User: The target is an NYN domain-containing protein from Acidobacteriota.

Target sequence: MGYLIDGNNLMKTLGVNTRKALLDKLFGLAKLKQVSVVFDGGEENFFPHGSSYKGIKVFYSRNSDADSFIKSFVEGSKERHTLVVVTSDLELASYCRRCGAKTISTKDFSSKLKKLKVEKNEKEDLTVKPEEISQWMRYFGVDEND

Starting antibody Fv, numbered sequentially along each chain: VH: QVQLQESGPGLVAPSQSLSITCTVSGFSLTSYSVNWVRQPPGKGLEWLGMITSGGSTDYNSALKSRLSISKDNSKSQVFLKMNSLHTDDTARYYCAREDWLYFDYWGQGTTLTVSS VL: DIVLTQSPASLSASVGETVTITCRASGNVKIHLAWYQQKQGKSPQLLVYYIDYLDDGVPSRFSGSGSGTQYSLKINSLQPEDFGSYYCQHTFGSPYTFGGGTKLEIK

Folding the sequences together gives this model.
Amino acid sequence: MGYLIDGNNLMKTLGVNTRKALLDKLFGLAKLKQVSVVFDGGEENFFPHGSSYKGIKVFYSRNSDADSFIKSFVEGSKERHTLVVVTSDLELASYCRRCGAKTISTKDFSSKLKKLKVEKNEKEDLTVKPEEISQWMRYFGVDEND
Amino acid sequence: QVQLQESGPGLVAPSQSLSITCTVSGFSLTSYSVNWVRQPPGKGLEWLGMITSGGSTDYNSALKSRLSISKDNSKSQVFLKMNSLHTDDTARYYCAREDWLYFDYWGQGTTLTVSS
Amino acid sequence: DIVLTQSPASLSASVGETVTITCRASGNVKIHLAWYQQKQGKSPQLLVYYIDYLDDGVPSRFSGSGSGTQYSLKINSLQPEDFGSYYCQHTFGSPYTFGGGTKLEIK
């Protein structure tokens, strides 16, 4: 399945001011895993309703809130056991786990993203290697027994 | 380049069994669920069942006792089997990829006629 | 099982008109409601998902709306390519079900 991200929650943790800035930080992960981001409120700006941005699916809660959107998705999904919900809301995280999904806090998720970006920047003078891709996959849950 | 293509026997006698194969390309069966849908001539769509990326299955309640869905991930194939065919099972049979709980790609379908 | 009742079953309209097709669910499907378009002799194609998200490439004259048990597909300023059949579908839990369909014909 992939990652289902509480977008406003992660924006706050990362200290970014725009939805674009958040999505740009997720681009590398989206090459390896399915990534979706749910934003609170309506479609306001740059990202059309229902579009993908650089391989990231973008959803809006519109007449609801992002928590309710995420709960409804997890509740109905037959794939929920392979889904990872990214949120710092403890009640939402607890609900998603009770439904059978995995969760990660926005703090822990942002730390994993930062580590992978630091490692990629250190290799900027080199050609991309298969080992680099393997490290990325390890950090973001390709091997769930580690 | 996501594609799905159904293949089946075309014509089958009543009481026999059906086997239809959905061959997929452009995506992995370990990452997406696949659904089966049929459409009798001149009628609407009927969901038959599905198989998840992990191999779990779910079926239409009315047809559950006659249906079996399986897959071979290495061959990129999903299989629909239906027992005890009736003339009412005459329909076009589709497979479809499920992405985030909606069917984004459909095969062209294959027609099954159940007739003596 | 959640039953989806579409209305009308058949609708005649002229190019340029605005039409609305409805889908009533026998239970709450939350956000898990999609619309498919099927042109005669073709496979169904995704049109709208999650109530009101348009699939890539779908013209903005299409819009979805609704909540709870009542949902609608609206087509503004009908074009010749819009004639065909329309189906709502839910994917909330088990089993998935389709509405009975709405055939949209040129007047």

All structures and binding effects here are computed, and none is measured.

What does the light-chain swap L:D52N do?

Reply: Predicted affinity is essentially unchanged. A salt bridge and packing with target R62 give way to a hydrogen bond, so the charge seems dispensable. The starting design remains the template, the best design so far.

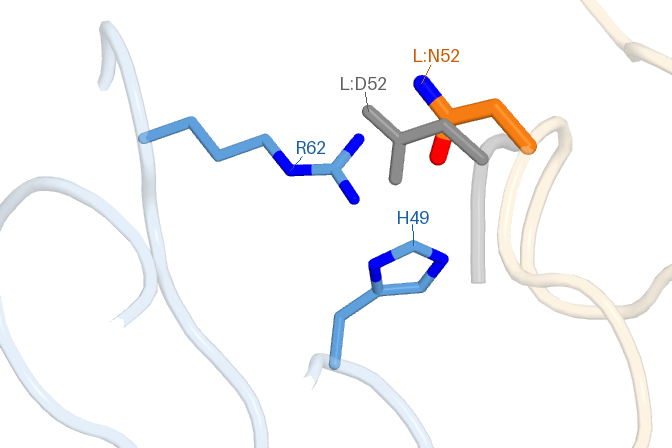
L:D52N with target H49 and R62, showing the old side chain in gray, the new in orange and target residues in blue. Only one of the repeated predictions is pictured each time, with dashes for its possible hydrogen bonds; the text counts only contacts that most of the models share.

User: And H:S53R, on the heavy chain?

Reply: Predicted affinity decreases sharply. Serine hydrogen-bonds to target E79 through its backbone and hydroxyl. Arginine could in principle pair with glutamate, but the complex cannot be modeled reliably, perhaps because the long side chain does not fit.

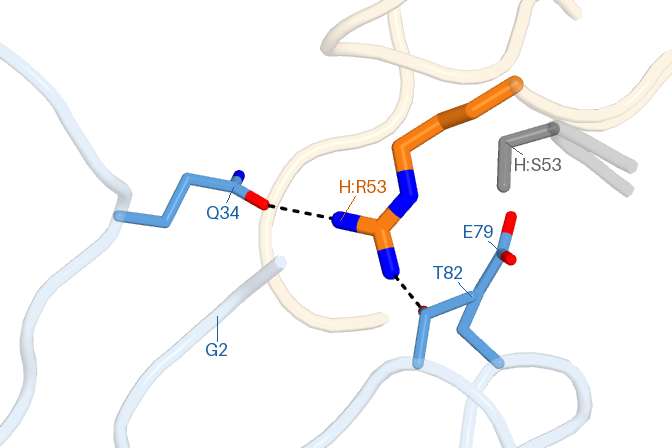
H:S53R with target G2, Q34, E79 and T82.

User: How does H:M50Y fare?

Reply: It is computed to be unfavorable. Flexible methionine lies against target K78, where a rigid ring may be harder to accommodate. That is a guess, as the variant's placement is uncertain.

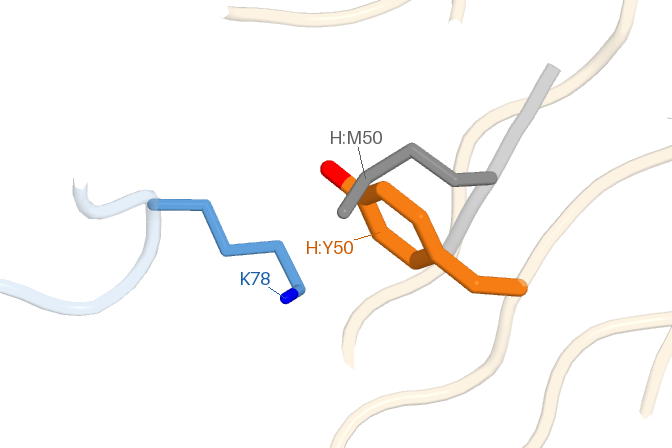
H:M50Y with target K78.

User: What about H:T52L?

Reply: Predicted affinity increases, and the swap joins the template. Threonine touches only target E79, whereas leucine also reaches K78, probably covering the hydrocarbon stems of these charged residues. Elsewhere, L:H32 shifts its packing from target S72 to G76 and gains a hydrogen bond to the F73 backbone.

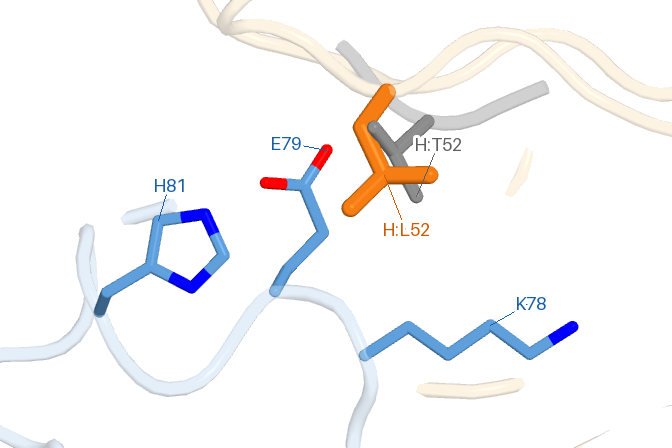
H:T52L with target K78, E79 and H81.

User: What happens with H:S53H?

Reply: This is expected to be a weaker binder than the new template. Histidine contacts target M1, E79 and T82 and hydrogen-bonds to T82, but gives up serine's bonds to E79. H:E98 also ends up near that like-charged glutamate. The new contacts apparently do not compensate.

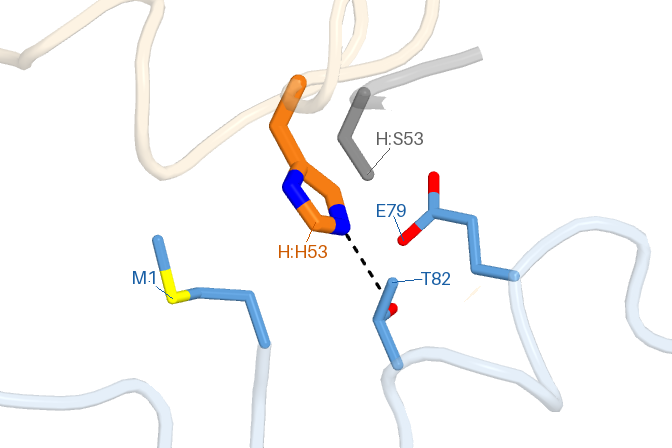
H:S53H with target M1, E79 and T82.

User: And H:L52F?

Reply: Predicted affinity decreases, so leucine stays. Phenylalanine still rests on target K78 and E79, but neighboring H:S53 loses its hydrogen bonds to E79, and H:W100 its bond to target S36. The ring may be too bulky for the loop to sit well.

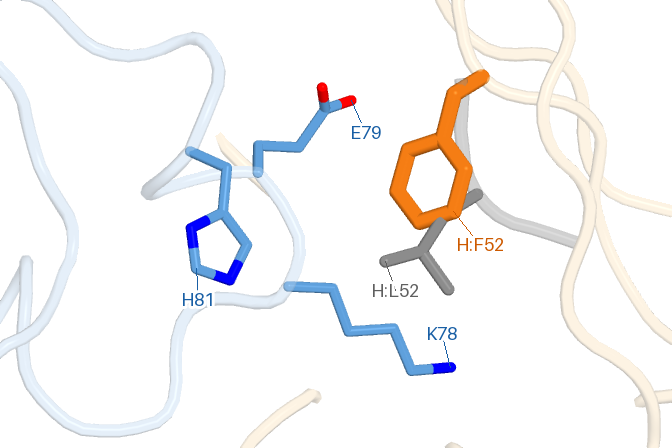
H:L52F with target K78, E79 and H81.

User: What does the round with H:S53F show?

Reply: The swap is computed to be strongly unfavorable. No dependable binding geometry emerges, but phenylalanine lacks the hydroxyl that bonds to target E79 and may crowd the site.

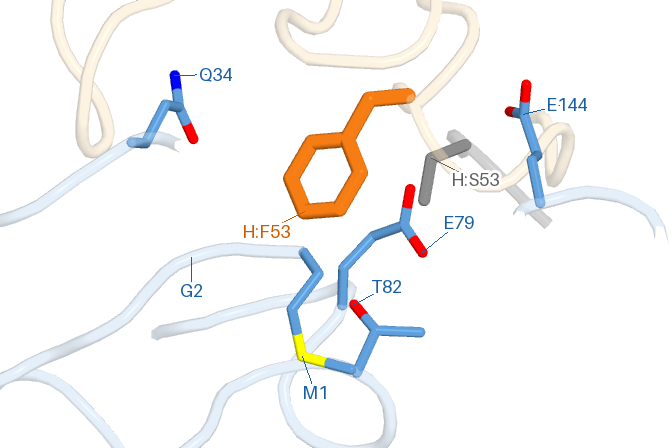
H:S53F with target M1, G2, Q34, E79, T82 and E144.

User: How about H:S33Y?

Reply: A much weaker binder is expected. Serine only grazes target E79, yet a light contact need not mean spare room. Tyrosine may be too large, though the modeled complex is too uncertain to confirm it.

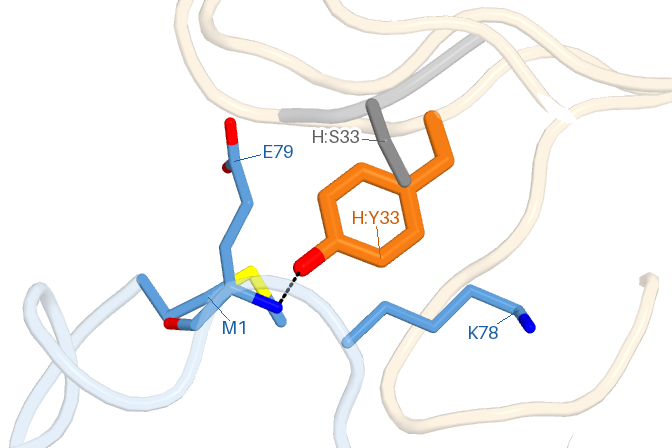
H:S33Y with target M1, K78 and E79.

User: What does L:Y49R do in the framework?

Reply: It is computed to be roughly neutral and is not kept. Tyrosine touches target F59 and hydrogen-bonds to the G50 backbone, while arginine sits near the like-charged target K57. H:D99 and H:Y102 lose bonds to target Q34 and K57, respectively. New bonds from H:S31 to target Q34 and from L:H32 to target E75 may offset these costs.

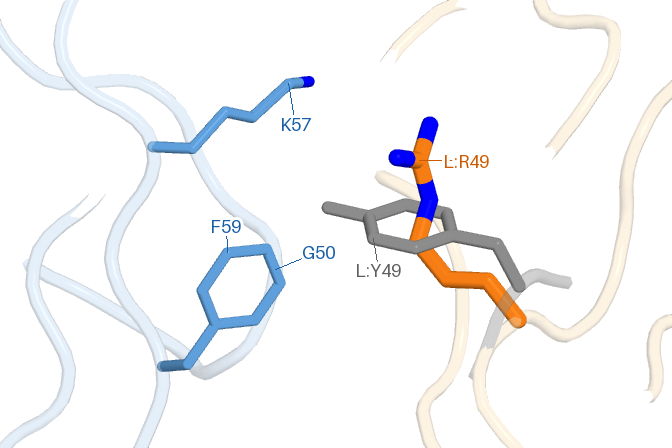
L:Y49R with target G50, K57 and F59.

User: And L:K30D?

Reply: There is a large decrease in predicted affinity. Lysine forms a salt bridge with target E75, and aspartate would plausibly turn that attraction into repulsion. The variant yields no trustworthy structure to check this against.

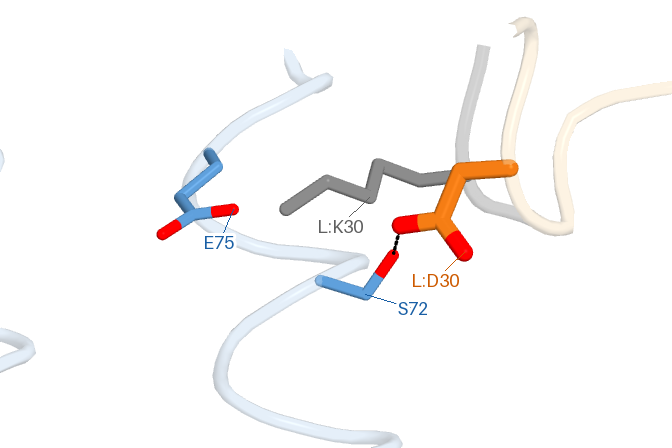
L:K30D with target S72 and E75.

User: What comes of L:L54I?

Reply: Predicted affinity holds about level, and the template keeps leucine. Its backbone bond to target H49 disappears with isoleucine, which makes no consistent contact, and H:W100 loses its bond to target S36. Neither interaction appears critical.

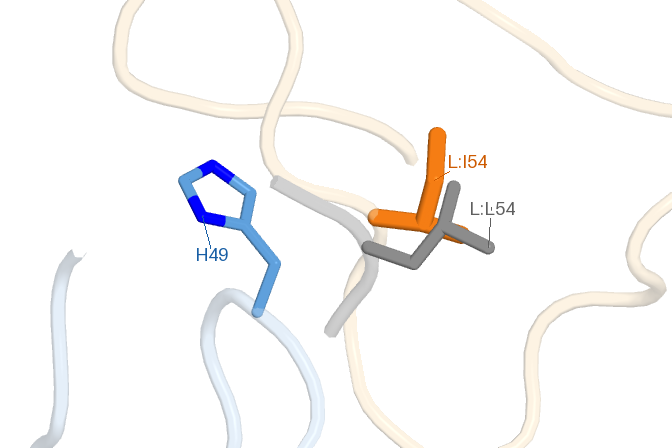
L:L54I with target H49.

User: How does L:F92L compare?

Reply: It is expected to be a weaker binder. Phenylalanine lies across target E75 and G76, while leucine merely brushes G76. A flat ring probably covers the exposed backbone at glycine better. L:I31's packing and L:H32's hydrogen bond with target F73 also go, as does H:W100's bond to target S36.

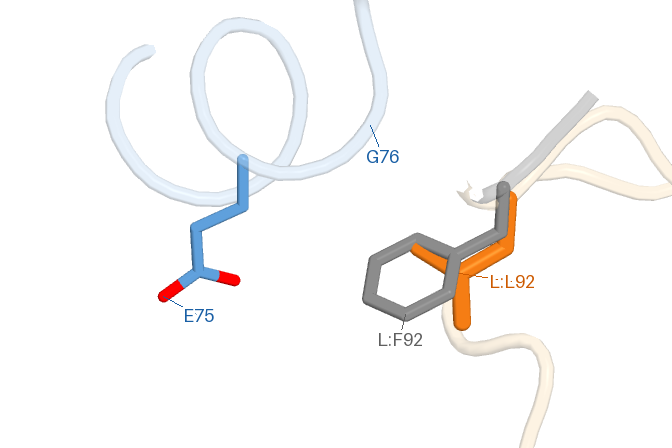
L:F92L with target E75 and G76.

User: What about H:W100Y?

Reply: This swap is computed to be favorable and enters the template. Tryptophan, in CDR-H3, contacts target M1, Y3, Q34, V35, S36, F73 and L83, hydrogen-bonding to S36. Tyrosine retains Q34, F73 and L83, reaches G2 and E79, and hydrogen-bonds to the G2 and T82 backbones and the T82 side chain. The site seems to suit a ring with a polar tip. Elsewhere, L:H32 gains a bond to target E75 and L:Y53 meets target S51, while L:G93 loses its bond to target K78.

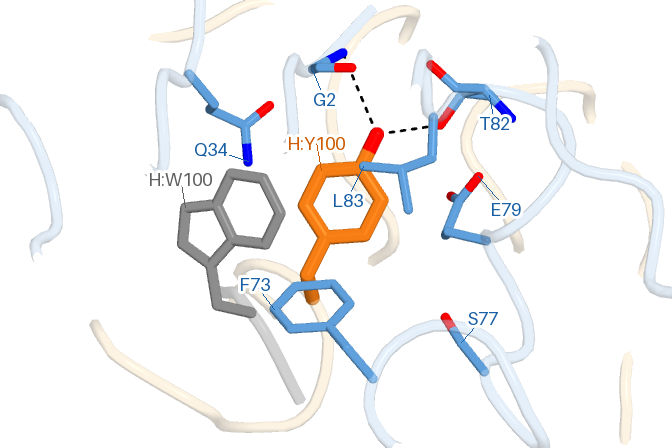
H:W100Y with target G2, Q34, F73, S77, E79, T82 and L83.

User: And the round with H:S53L?

Reply: Predicted affinity decreases greatly. Leucine touches target E79 and preserves the backbone bond, but cannot replace the hydroxyl's. H:S33 also loses touch with E79, and H:Y100 trades its contacts with target G2 for packing against S36, suggesting that the disturbance spreads.

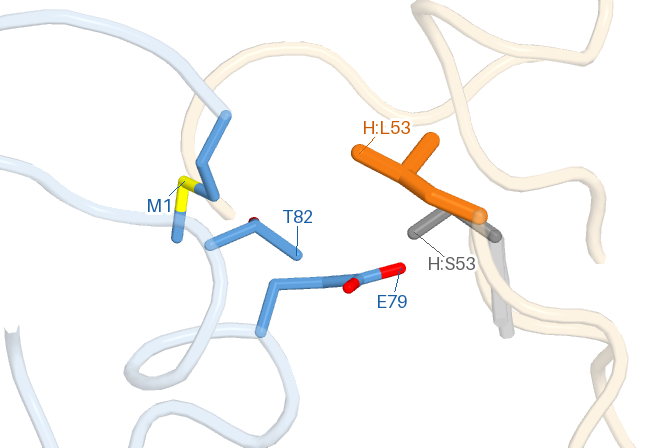
H:S53L with target M1, E79 and T82.

User: What does L:Y50F do?

Reply: A stronger binder is expected, so the template takes this swap. Tyrosine sits against target F59 and F73 without hydrogen-bonding to the target. Phenylalanine keeps those contacts and recovers one with F69 seen in the starting design. Shedding the hydroxyl likely suits this nonpolar patch.

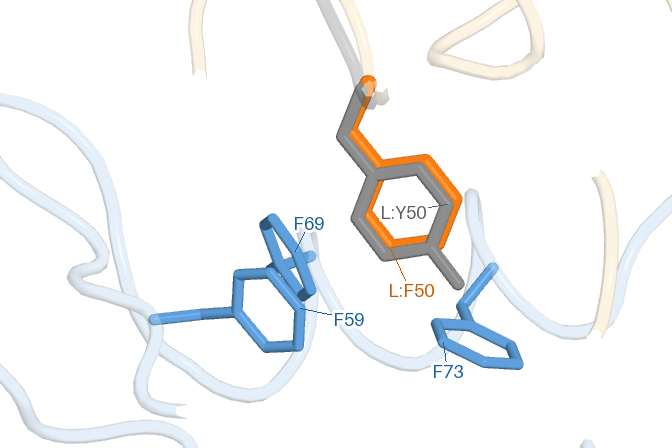
L:Y50F with target F59, F69 and F73.

User: Which design comes out best, and what does this target want?

Reply: The best carries H:T52L/H:W100Y/L:Y50F, with a confidently modeled interface and predicted affinity far above the start.

Its sequence: VH: QVQLQESGPGLVAPSQSLSITCTVSGFSLTSYSVNWVRQPPGKGLEWLGMILSGGSTDYNSALKSRLSISKDNSKSQVFLKMNSLHTDDTARYYCAREDYLYFDYWGQGTTLTVSS VL: DIVLTQSPASLSASVGETVTITCRASGNVKIHLAWYQQKQGKSPQLLVYFIDYLDDGVPSRFSGSGSGTQYSLKINSLQPEDFGSYYCQHTFGSPYTFGGGTKLEIK

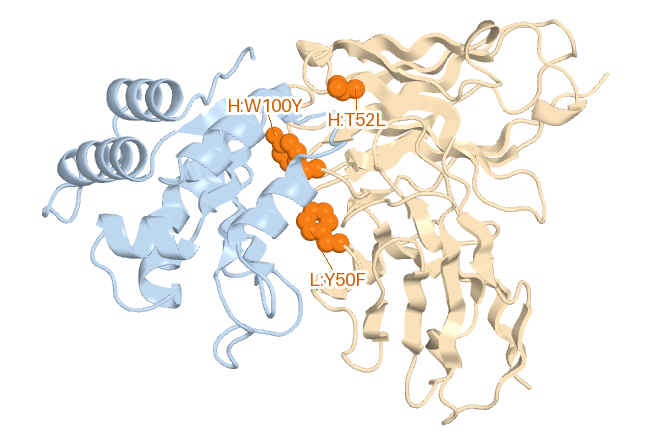
The final complex, with the target pale blue, the binder pale orange and the side chains of H:T52L/H:W100Y/L:Y50F as orange spheres.

Around target K78 and E79, the predictions favor a medium-sized aliphatic side chain at H:52, flexible methionine at H:50, and small serines at H:33 and H:53, the latter hydrogen-bonding to E79. At H:100 they favor a ring whose hydroxyl can reach target G2 and T82, and at L:50 a purely nonpolar ring against target F59, F69 and F73. They also support a positive charge at L:30 opposite target E75 and an aromatic face at L:92 over target G76.

They argue against rings at H:33, H:50 and H:52, larger residues at H:53, a negative charge at L:30 and leucine at L:92. The swaps tried at L:49, L:52 and L:54 make little predicted difference.